How does an antibody hold a surface where charged and polar side chains sit right beside greasy ones? Hydrocarbon gains from being covered, but a covered charge needs a partner to replace the water it loses. The target here is a bacterial protein containing the DNA-binding domain of methylated-DNA-[protein]-cysteine S-methyltransferases, and the binder is an antibody Fv.

Target: MNNQEKIFQIVKRIPKGKVVTYKQIARISGIKSPRVIGNIIHKNKYPDSIPCHRVVKSDGTLATGYAFGGIKAQKKKLIDEGIKFVKNKIDLNIYQI

Starting binder: VH: EVQLQESGPSLVKPSQTLSLTCSVTGDSNGMFLFSWIRKFPGNKLEYMGYILTPRFQIYHPSLKSRISITRDTSKNQHYLQLSSVTTEDTATYYCANVILDYWGEGTLVTVSA VL: DIVLTQSPATLSVTPGDSVSLSCRASQSVTNFLHWYQQKSHESPRLLIKYESERVSGIPSRFSGSGSGTDFTLSINSVETEDFGMYFCQQADDYLHTFGGGTKLEIK

Modelled complex:
């Protein structure tokens, strides 16, 4: 199973209203580099089938790199799924898997 | 190469708890997600569930009040517990990896008084 | 949950026939649709992953096709070793489900 298959298999299992962190994906997959995970998630061409918007940083914030429009769209998708933000952070004790 | 082996009782009485162990040998390339599946008489398969993290499991809705899937990473073992069994739980029980390309041999469990 | 309906339940054929096995989903499914073969006294074997990707070692007479709600496993020129049960499975939702199976038997 290649790195993309491992990451996407994990991400597909995250239901609406929950999130996973890059650190959790690293732990579950055995892929040690969060940058490798971030790059694979960034290359996702199938956002309707691989819900990469549910992947967040370990501090409860959204990843940088979508400074224009991307972070706002990701936040909107998560809010529409029932996730609450407080000061641009997600309470991982409630929403993290 | 990954090898999976189910172990546990072949006969369980109604109302008891069915407990099975899946032992995993070989390297799954660092990925430790394994599933439980059962095959009923009549050749129907049911995806029972899996454990994703210590705090998060996915269970078939019809089983969620009776099923527990746990893992011991130090022993590379997965465990299935199914409480309050009835004769309708008679099946061959399999463990398999996350994409279901590696399956155990299966173990027949009969629930009979 | 996503219900997968396989048809026919039983398909009786002579070796050399070409067949198509149907799997229909209760709602649209992406390419996370897989096909398994299970022969008597054996564990299931993955044949086709991601709708159409043949697993290494699976004969080229097996192929998968379809999209959305309708998926097909095709066997071109059935061989005697192909008789047994065939299952589709969706892993598009976090709650994975299997179809009811099609029994391929000798006529």
């Amino acid at each position: 199973m290649n790195n993309q298959e491992k990451i996407f298999q994990i991400v597909k299992r995250i239901p609406k209203g929950k999130v996973v962190t890059y650190k959790q994906i690293a732990r579950i997959s055995g892929i040690k580099s969060p940058r490798v995970i971030g790059n694979i998630i960034h290359k996702n061409k199938y956002p309707d089938s691989i819900p990469c918007h549910r992947v967040v940083k370990s501090d409860g914030t959204l990843a940088t790199g979508y400074a224009f429009g991307g972070i706002k769209a990701q936040k909107k998708k998560l809010i529409d799924e029932g996730i609450k933000f407080v000061k641009n952070k997600i309470d991982l004790n409630i929403y993290q898997i | 190469e990954v090898q999976l082996q189910e172990s546990g009782p072949s006969l369980v009485k109604p109302s008891q708890t069915l407990s099975l162990t899946c032992s995993v040998t070989g390297d799954s390339n660092g990925m430790f997600l394994f599933s439980w599946i059962r095959k009923f008489p009549g050749n129907k398969l049911e995806y029972m569930g899996y454990i994703l993290t210590p705090r998060f499991q996915i269970y078939h809705p019809s089983l969620k009040s009776r099923i527990s899937i746990t893992r011991d990473t130090s022993k590379n073992q997965h465990y299935l517990q199914l409480s309050s069994v009835t004769t309708e739980d008679t099946a061959t029980y399999y463990c398999a990896n996350v994409i279901l390309d590696y399956w155990g041999e299966g173990t027949l469990v009969t629930v009979s008084a | 949950d996503i219900v997968l309906t396989q048809s026919p339940a039983t398909l009786s054929v002579t070796p050399g026939d070409s067949v198509s096995l149907s799997c229909r989903a209760s709602q649209s499914v992406t390419n996370f649709l897989h096909w398994y073969q299970q022969k008597s006294h054996e564990s299931p074997r993955l044949l086709i992953k991601y709708e159409s990707e043949r697993v290494s070692g699976i004969p080229s007479r097996f192929s998968g096709s379809g999209s959305g709600t309708d998926f097909t496993l095709s066997i071109n020129s059935v061989e005697t070793e192909d008789f047994g049960m065939y299952f589709c499975q969706q892993a598009d939702d976090y709650l994975h489900t299997f179809g009811g199976g099609t029994k391929l038997e000798i006529k």

All structures and binding changes here are computational predictions, not observations. Numbering runs sequentially along each chain rather than following an antibody scheme. Binder residues are marked heavy or light, and all others are the target's.

At the start, light K49 and light Y50 meet E5 on a target helix, light D92 pairs with K12, and heavy Y50 and light Y94 lie against R13. CDR-H2 covers the loop residues P15 and I97. Each mutant is built from, and compared with, the best design so far.

Q: True or false: heavy R55Y with light K49L would boost predicted affinity.

A: False; it falls sharply. Heavy R55 in CDR-H2 grazes target L92, N93, Q96 and I97, while light K49 in the framework forms a salt bridge with E5. Leucine cannot pair with that acid, but the mutant has no reliable pose, so the cause stays uncertain.

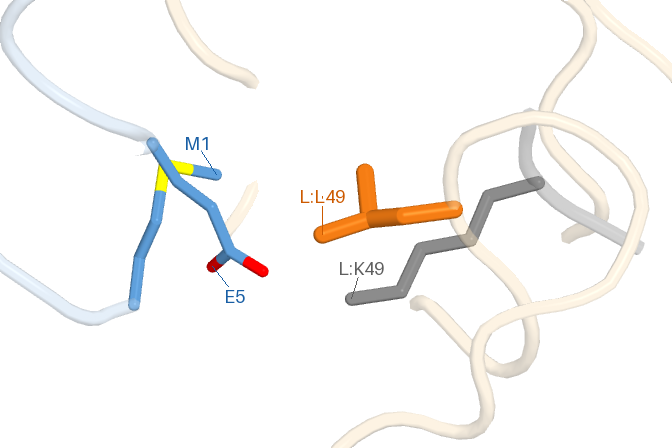
Light K49L near target M1 and E5, with the old side chain gray, the new one orange and target residues blue. Only one of the repeated predictions is pictured each time, with dashes for its possible hydrogen bonds; a bond that most other predictions lack is treated as absent in the text.

Q: If heavy I99L and light F32Y were made, would the modelled grip loosen?

A: No, it tightens. Heavy L99 in CDR-H3 rests against target M1 and Q9, as the isoleucine does. Light Y32 in CDR-L1 keeps the ring on K12 but leaves I50. These contacts do not explain the gain. Both edits are carried forward.

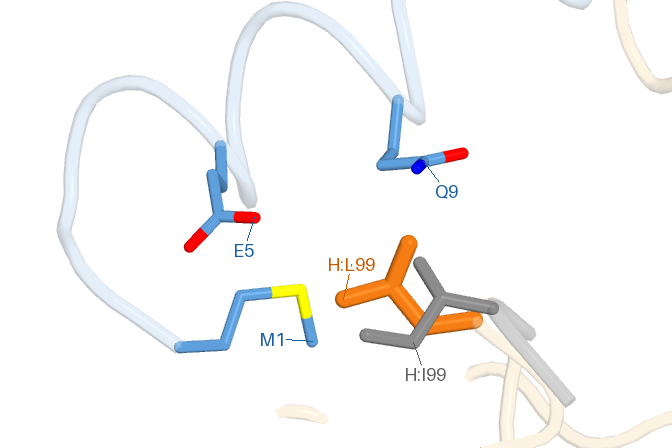
Heavy I99L beside target M1, E5 and Q9.

Q: Hypothetically, would light Y32F with light A91D make predicted binding worse or better?

A: Neither. Light F32 reaches beyond target K12 to Y46, S49 and I50. In CDR-L3, light A91 only brushes K12, whereas the aspartate lies against it and hydrogen-bonds to its backbone and to Q9. However, light D92 trades its salt bridge and backbone bond with K12 for a bond to S49. Gains and losses may cancel, and neither edit is kept.

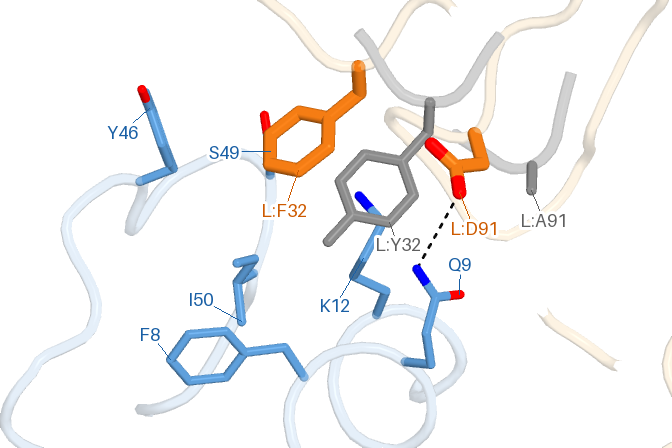
Light Y32F and A91D with target Q9, K12, Y46, S49 and I50.

Q: Which way does computed binding move with heavy G30R and light Y50H?

A: Downward. Light Y50 in CDR-L2 hydrogen-bonds to target E5 and Q9, while the shorter histidine scarcely reaches E5, a plausible cost. Heavy G30 in CDR-H1 skims target I28, S29 and G30, and arginine there finds no lasting contact.

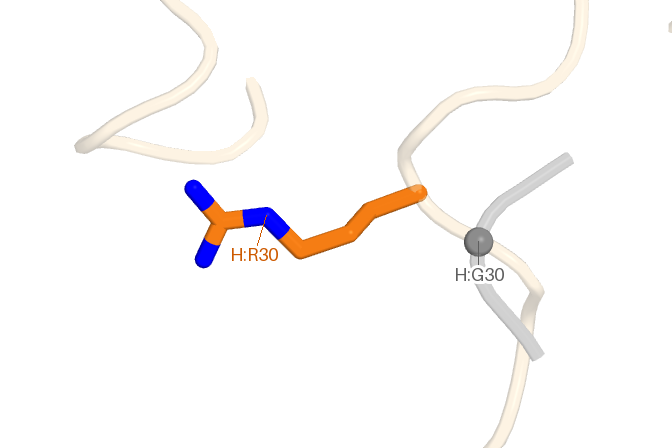
Heavy G30R, with the old binder laid onto the new pose and no target residue close enough to draw.

Q: Are heavy F56W and light Y50N predicted to hurt the interaction?

A: Yes, severely, and no dependable pose emerges. Heavy F56 in CDR-H2 covers target P15 and I97, where tryptophan may be too bulky. Asparagine is probably too short to replace the bonds from light Y50 to E5 and Q9.

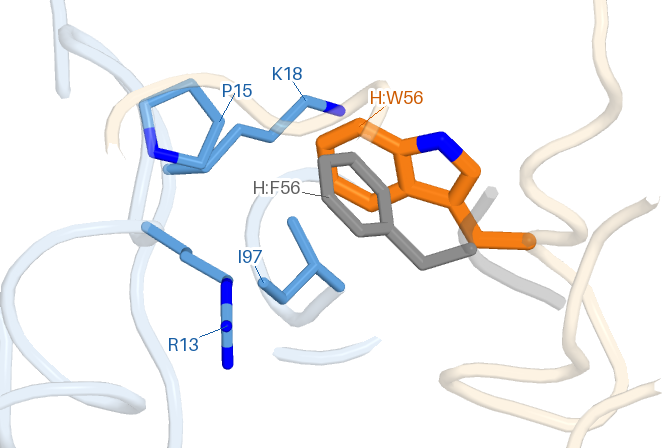
Heavy F56W near target R13, P15, K18 and I97.

Q: True or false: heavy F56E with light K49R would raise computed affinity.

A: False; it drops steeply, leaving the pose uncertain. Glutamate puts a charge where heavy F56 meets nonpolar P15 and I97 on the target, which is likely unfavorable. Arginine keeps the charge that light K49 offers E5, though in a different shape.

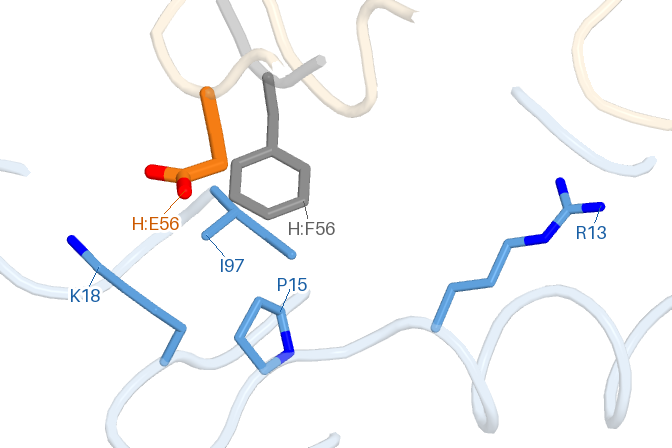
Heavy F56E near target R13, P15, K18 and I97.

Q: With heavy N29K and heavy R55G, would the binder be expected to lose grip?

A: Yes, a great deal, and it has no trustworthy pose. In the best design so far, heavy R55 hydrogen-bonds to the backbone of target L92, N93 and Q96, which glycine has no side chain to reach. Heavy N29 in CDR-H1 only grazes K6 and S29, though lysine there might repel K6.

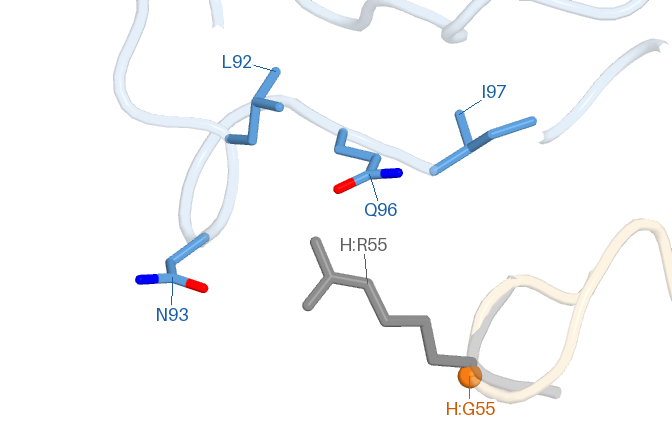
Heavy R55G near target L92, N93, Q96 and I97, with the mutant laid onto the earlier design's pose.

Q: Would heavy F32I with heavy R55F make modelled binding worse or better?

A: Much worse. In CDR-H1, heavy F32 brushes target I28, and isoleucine similarly brushes R27 and I28. Heavy F55 cannot donate the arginine's hydrogen bonds and holds no stable contact, the likelier problem. Light Y50 also loses its bond to E5.

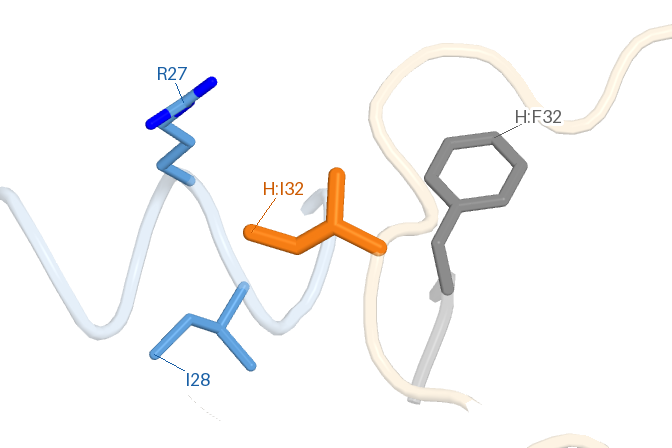
Heavy F32I beside target R27 and I28.

Q: In which direction do heavy R55Y and light Y32F move predicted binding?

A: Downward. Light F32 stays on target K12 and adds S49 and I50, but heavy Y55 gives up the arginine's backbone bonds and settles on nothing. Extra packing on one side apparently does not repay the loss on the other.

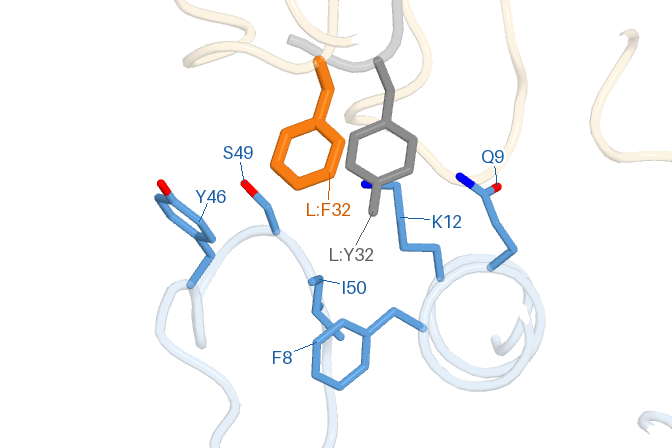
Light Y32F with target K12, S49 and I50.

Q: Are heavy F56V and light Y94L expected to harm the interaction?

A: Yes. Heavy V56 keeps target I97 and light L94 in CDR-L3 keeps R13, but both lose P15. Heavy R55 now leans on I97, and light Y50 loses its bond to E5. Proline stacks well against aromatic rings, so removing both may explain the decline.

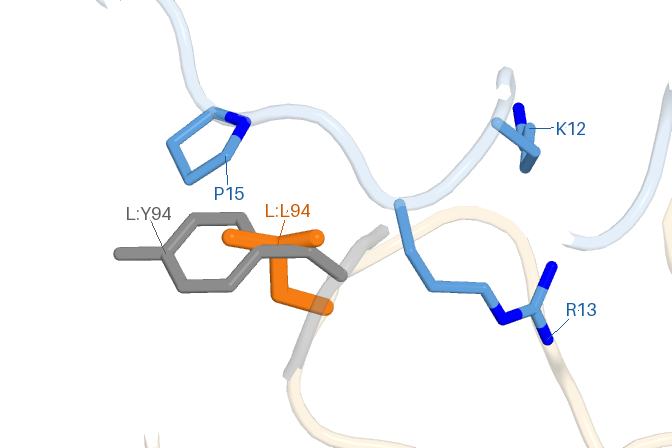
Light Y94L beside target K12, R13 and P15.

Q: True or false: heavy V98N with heavy L99W would improve predicted affinity.

A: False; it stays about level, and neither CDR-H3 edit is kept. Heavy N98 retains the valine's backbone bond to target R13 but not its packing on M1 and R13. Heavy W99 adds K6 to M1 and Q9. Light Y50 loses its bond to E5, and light E53 comes near that like charge, perhaps offsetting the larger ring's benefit.

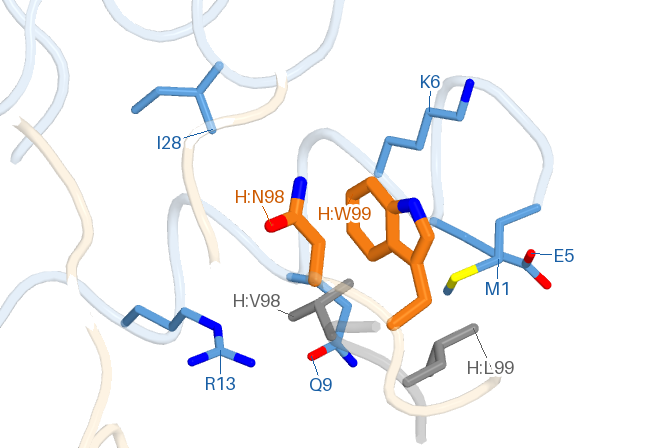
Heavy L99W and V98N with target M1, K6, Q9 and R13.

Q: If light N31K and light Y32F were made, would the computed grip loosen?

A: Yes. In CDR-L1, light N31 has no regular partner, while lysine lies against target Y46. Light F32 adds S49 and I50 to K12, light A91 bonds to the K12 backbone, and light D92 bonds to S49. These added contacts leave the decline unexplained.

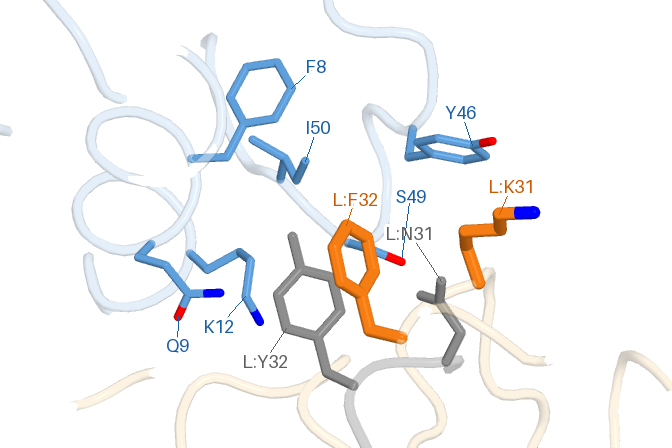
Light Y32F and N31K with target K12, Y46, S49 and I50.

Q: Would heavy R55L with light Y32H leave predicted binding worse or better?

A: Far worse, with no credible pose. Leucine cannot make the bonds from heavy R55 to the target backbone at L92, N93 and Q96. Histidine offers K12 a smaller, more polar ring than light Y32 does. Either could contribute.

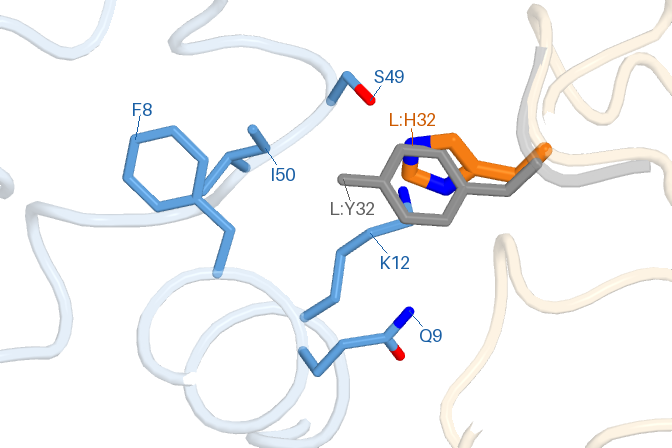
Light Y32H near target K12, S49 and I50, with the mutant laid onto the earlier design's pose.

Q: Where does modelled binding go with heavy L52I and heavy R55Q?

A: Steeply down, and the pose is unresolved. Heavy L52 in CDR-H2 lies against target R13 and I97, and isoleucine's earlier branch may alter that fit. Glutamine can donate hydrogen bonds, but its shorter, neutral side chain may be a poor substitute for heavy R55.

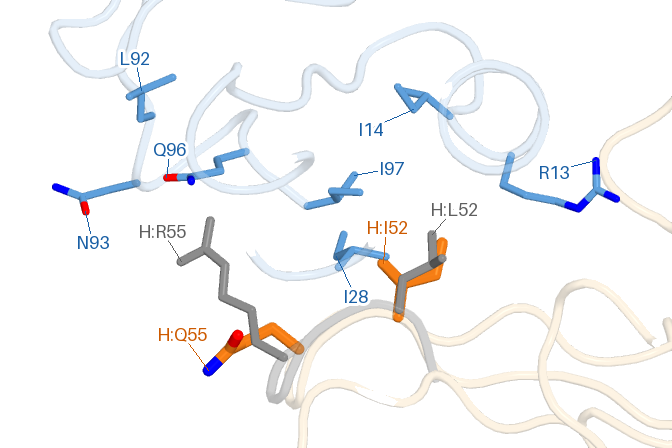
Heavy L52I and R55Q with target R13, L92, N93, Q96 and I97.

Q: Are heavy N29L and heavy F56M predicted to weaken the interaction?

A: Yes, greatly. Heavy L29 loses the asparagine's faint contact with target K6 and S29. Heavy M56 keeps P15 but lets go of I97, suggesting that a flexible chain spans this patch less well than phenylalanine.

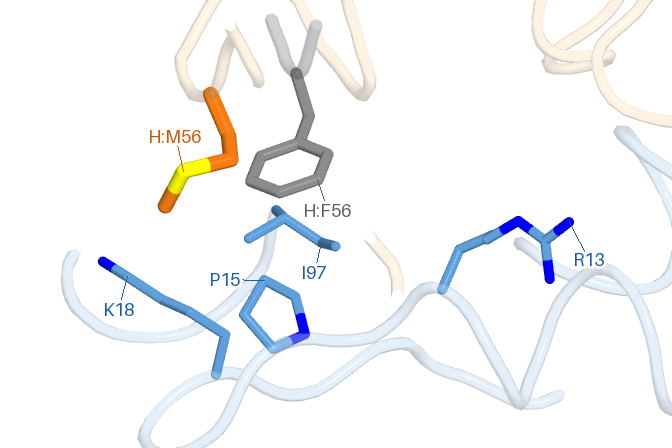
Heavy F56M near target R13, P15, K18 and I97.

Q: True or false: heavy L52F with light Y32G would increase computed affinity.

A: False; it plunges. Heavy F52 adds target I10, I14, V20 and I28 to R13 and I97. Heavy L33 gains I10, and heavy Y50 and light Y94 gain backbone bonds with R13. But light G32 leaves K12, heavy T53 leaves I97, light Y50 loses its E5 bond, and light D92 loses its backbone bond to K12. The missing ring, a displacing phenylalanine, or both may be responsible.

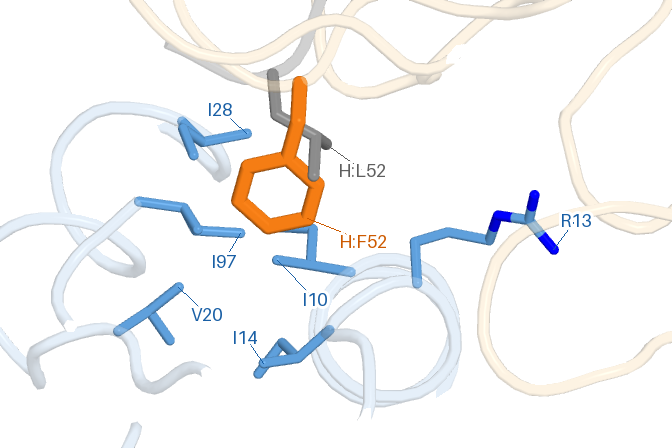
Heavy L52F among target I10, R13, I14, V20, I28 and I97.

Q: If heavy G30D and heavy Y50S were made, would the predicted grip loosen?

A: No, it tightens greatly. Heavy D30 loses the glycine's faint contacts. In CDR-H2, heavy Y50 presses on target R13, whereas serine hardly meets it. R13 instead gains a hydrogen bond from framework heavy Y47, packing from heavy I58 and a backbone bond with light Y94. Removing the ring may let R13 settle deeper, though the aspartate's share is unknown. Both edits are carried forward.

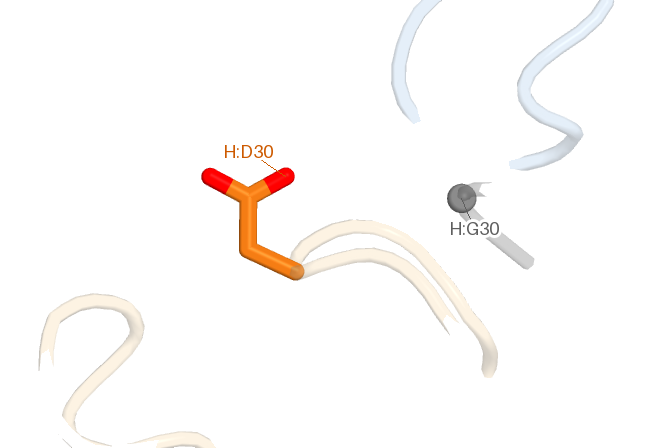
Heavy G30D, with the old binder laid onto the new pose and no target residue near enough to draw.

Q: Would heavy F32Y with heavy T53L make expected binding worse or better?

A: Much worse. Heavy F32 now lies on target K6, and heavy T53 in CDR-H2 on I97; both replacements move to I28. Heavy L33 gains K6 and I10 and heavy F56 gains R13, but heavy L99 loses Q9. The larger side chains may disturb the fit.

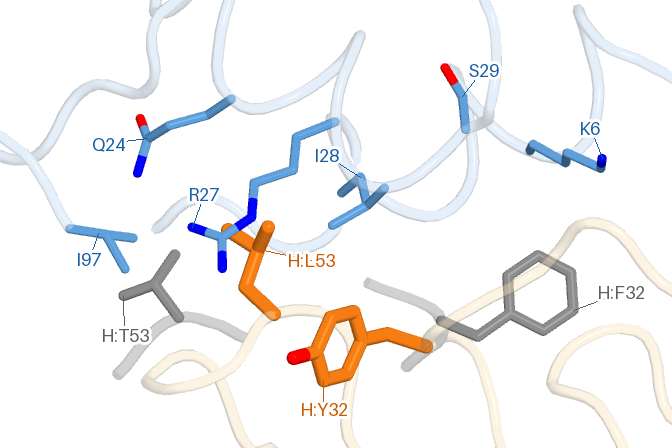
Heavy T53L and F32Y with target K6, I28 and I97.

The best design overall carries heavy G30D, heavy Y50S, heavy I99L and light F32Y. It has a confidently modelled interface and is predicted to bind far better than the start.

Final binder: VH: EVQLQESGPSLVKPSQTLSLTCSVTGDSNDMFLFSWIRKFPGNKLEYMGSILTPRFQIYHPSLKSRISITRDTSKNQHYLQLSSVTTEDTATYYCANVLLDYWGEGTLVTVSA VL: DIVLTQSPATLSVTPGDSVSLSCRASQSVTNYLHWYQQKSHESPRLLIKYESERVSGIPSRFSGSGSGTDFTLSINSVETEDFGMYFCQQADDYLHTFGGGTKLEIK

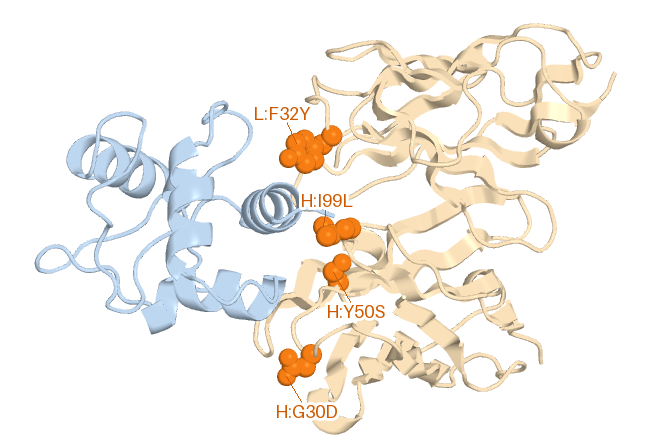
The whole final complex, with the target pale blue, the binder pale orange and side chains that differ from the start as orange spheres.

Since the edits come in pairs, what this target wants from each position is an inference. The predictions favor room around target R13: a small side chain at heavy 50, hydrogen bonds from heavy Y47, light Y94 and light H96, and nonpolar packing from heavy L52 and heavy I58. They favor arginine at heavy 55 for the target backbone at N93 and Q96, phenylalanine at heavy 56 across P15 and I97, and a second ring on P15 from light Y94.

Along the target's first helix, they favor light K49 and light Y50 for E5, the ring of light Y32 and the acid of light D92 for K12, and a nonpolar heavy 99 over M1 and Q9. They argue against replacing heavy R55 or heavy F56, shortening light Y50, or removing the ring at light 32. Extra contacts alone are a poor guide, since several mutants gain them and are still predicted to bind worse.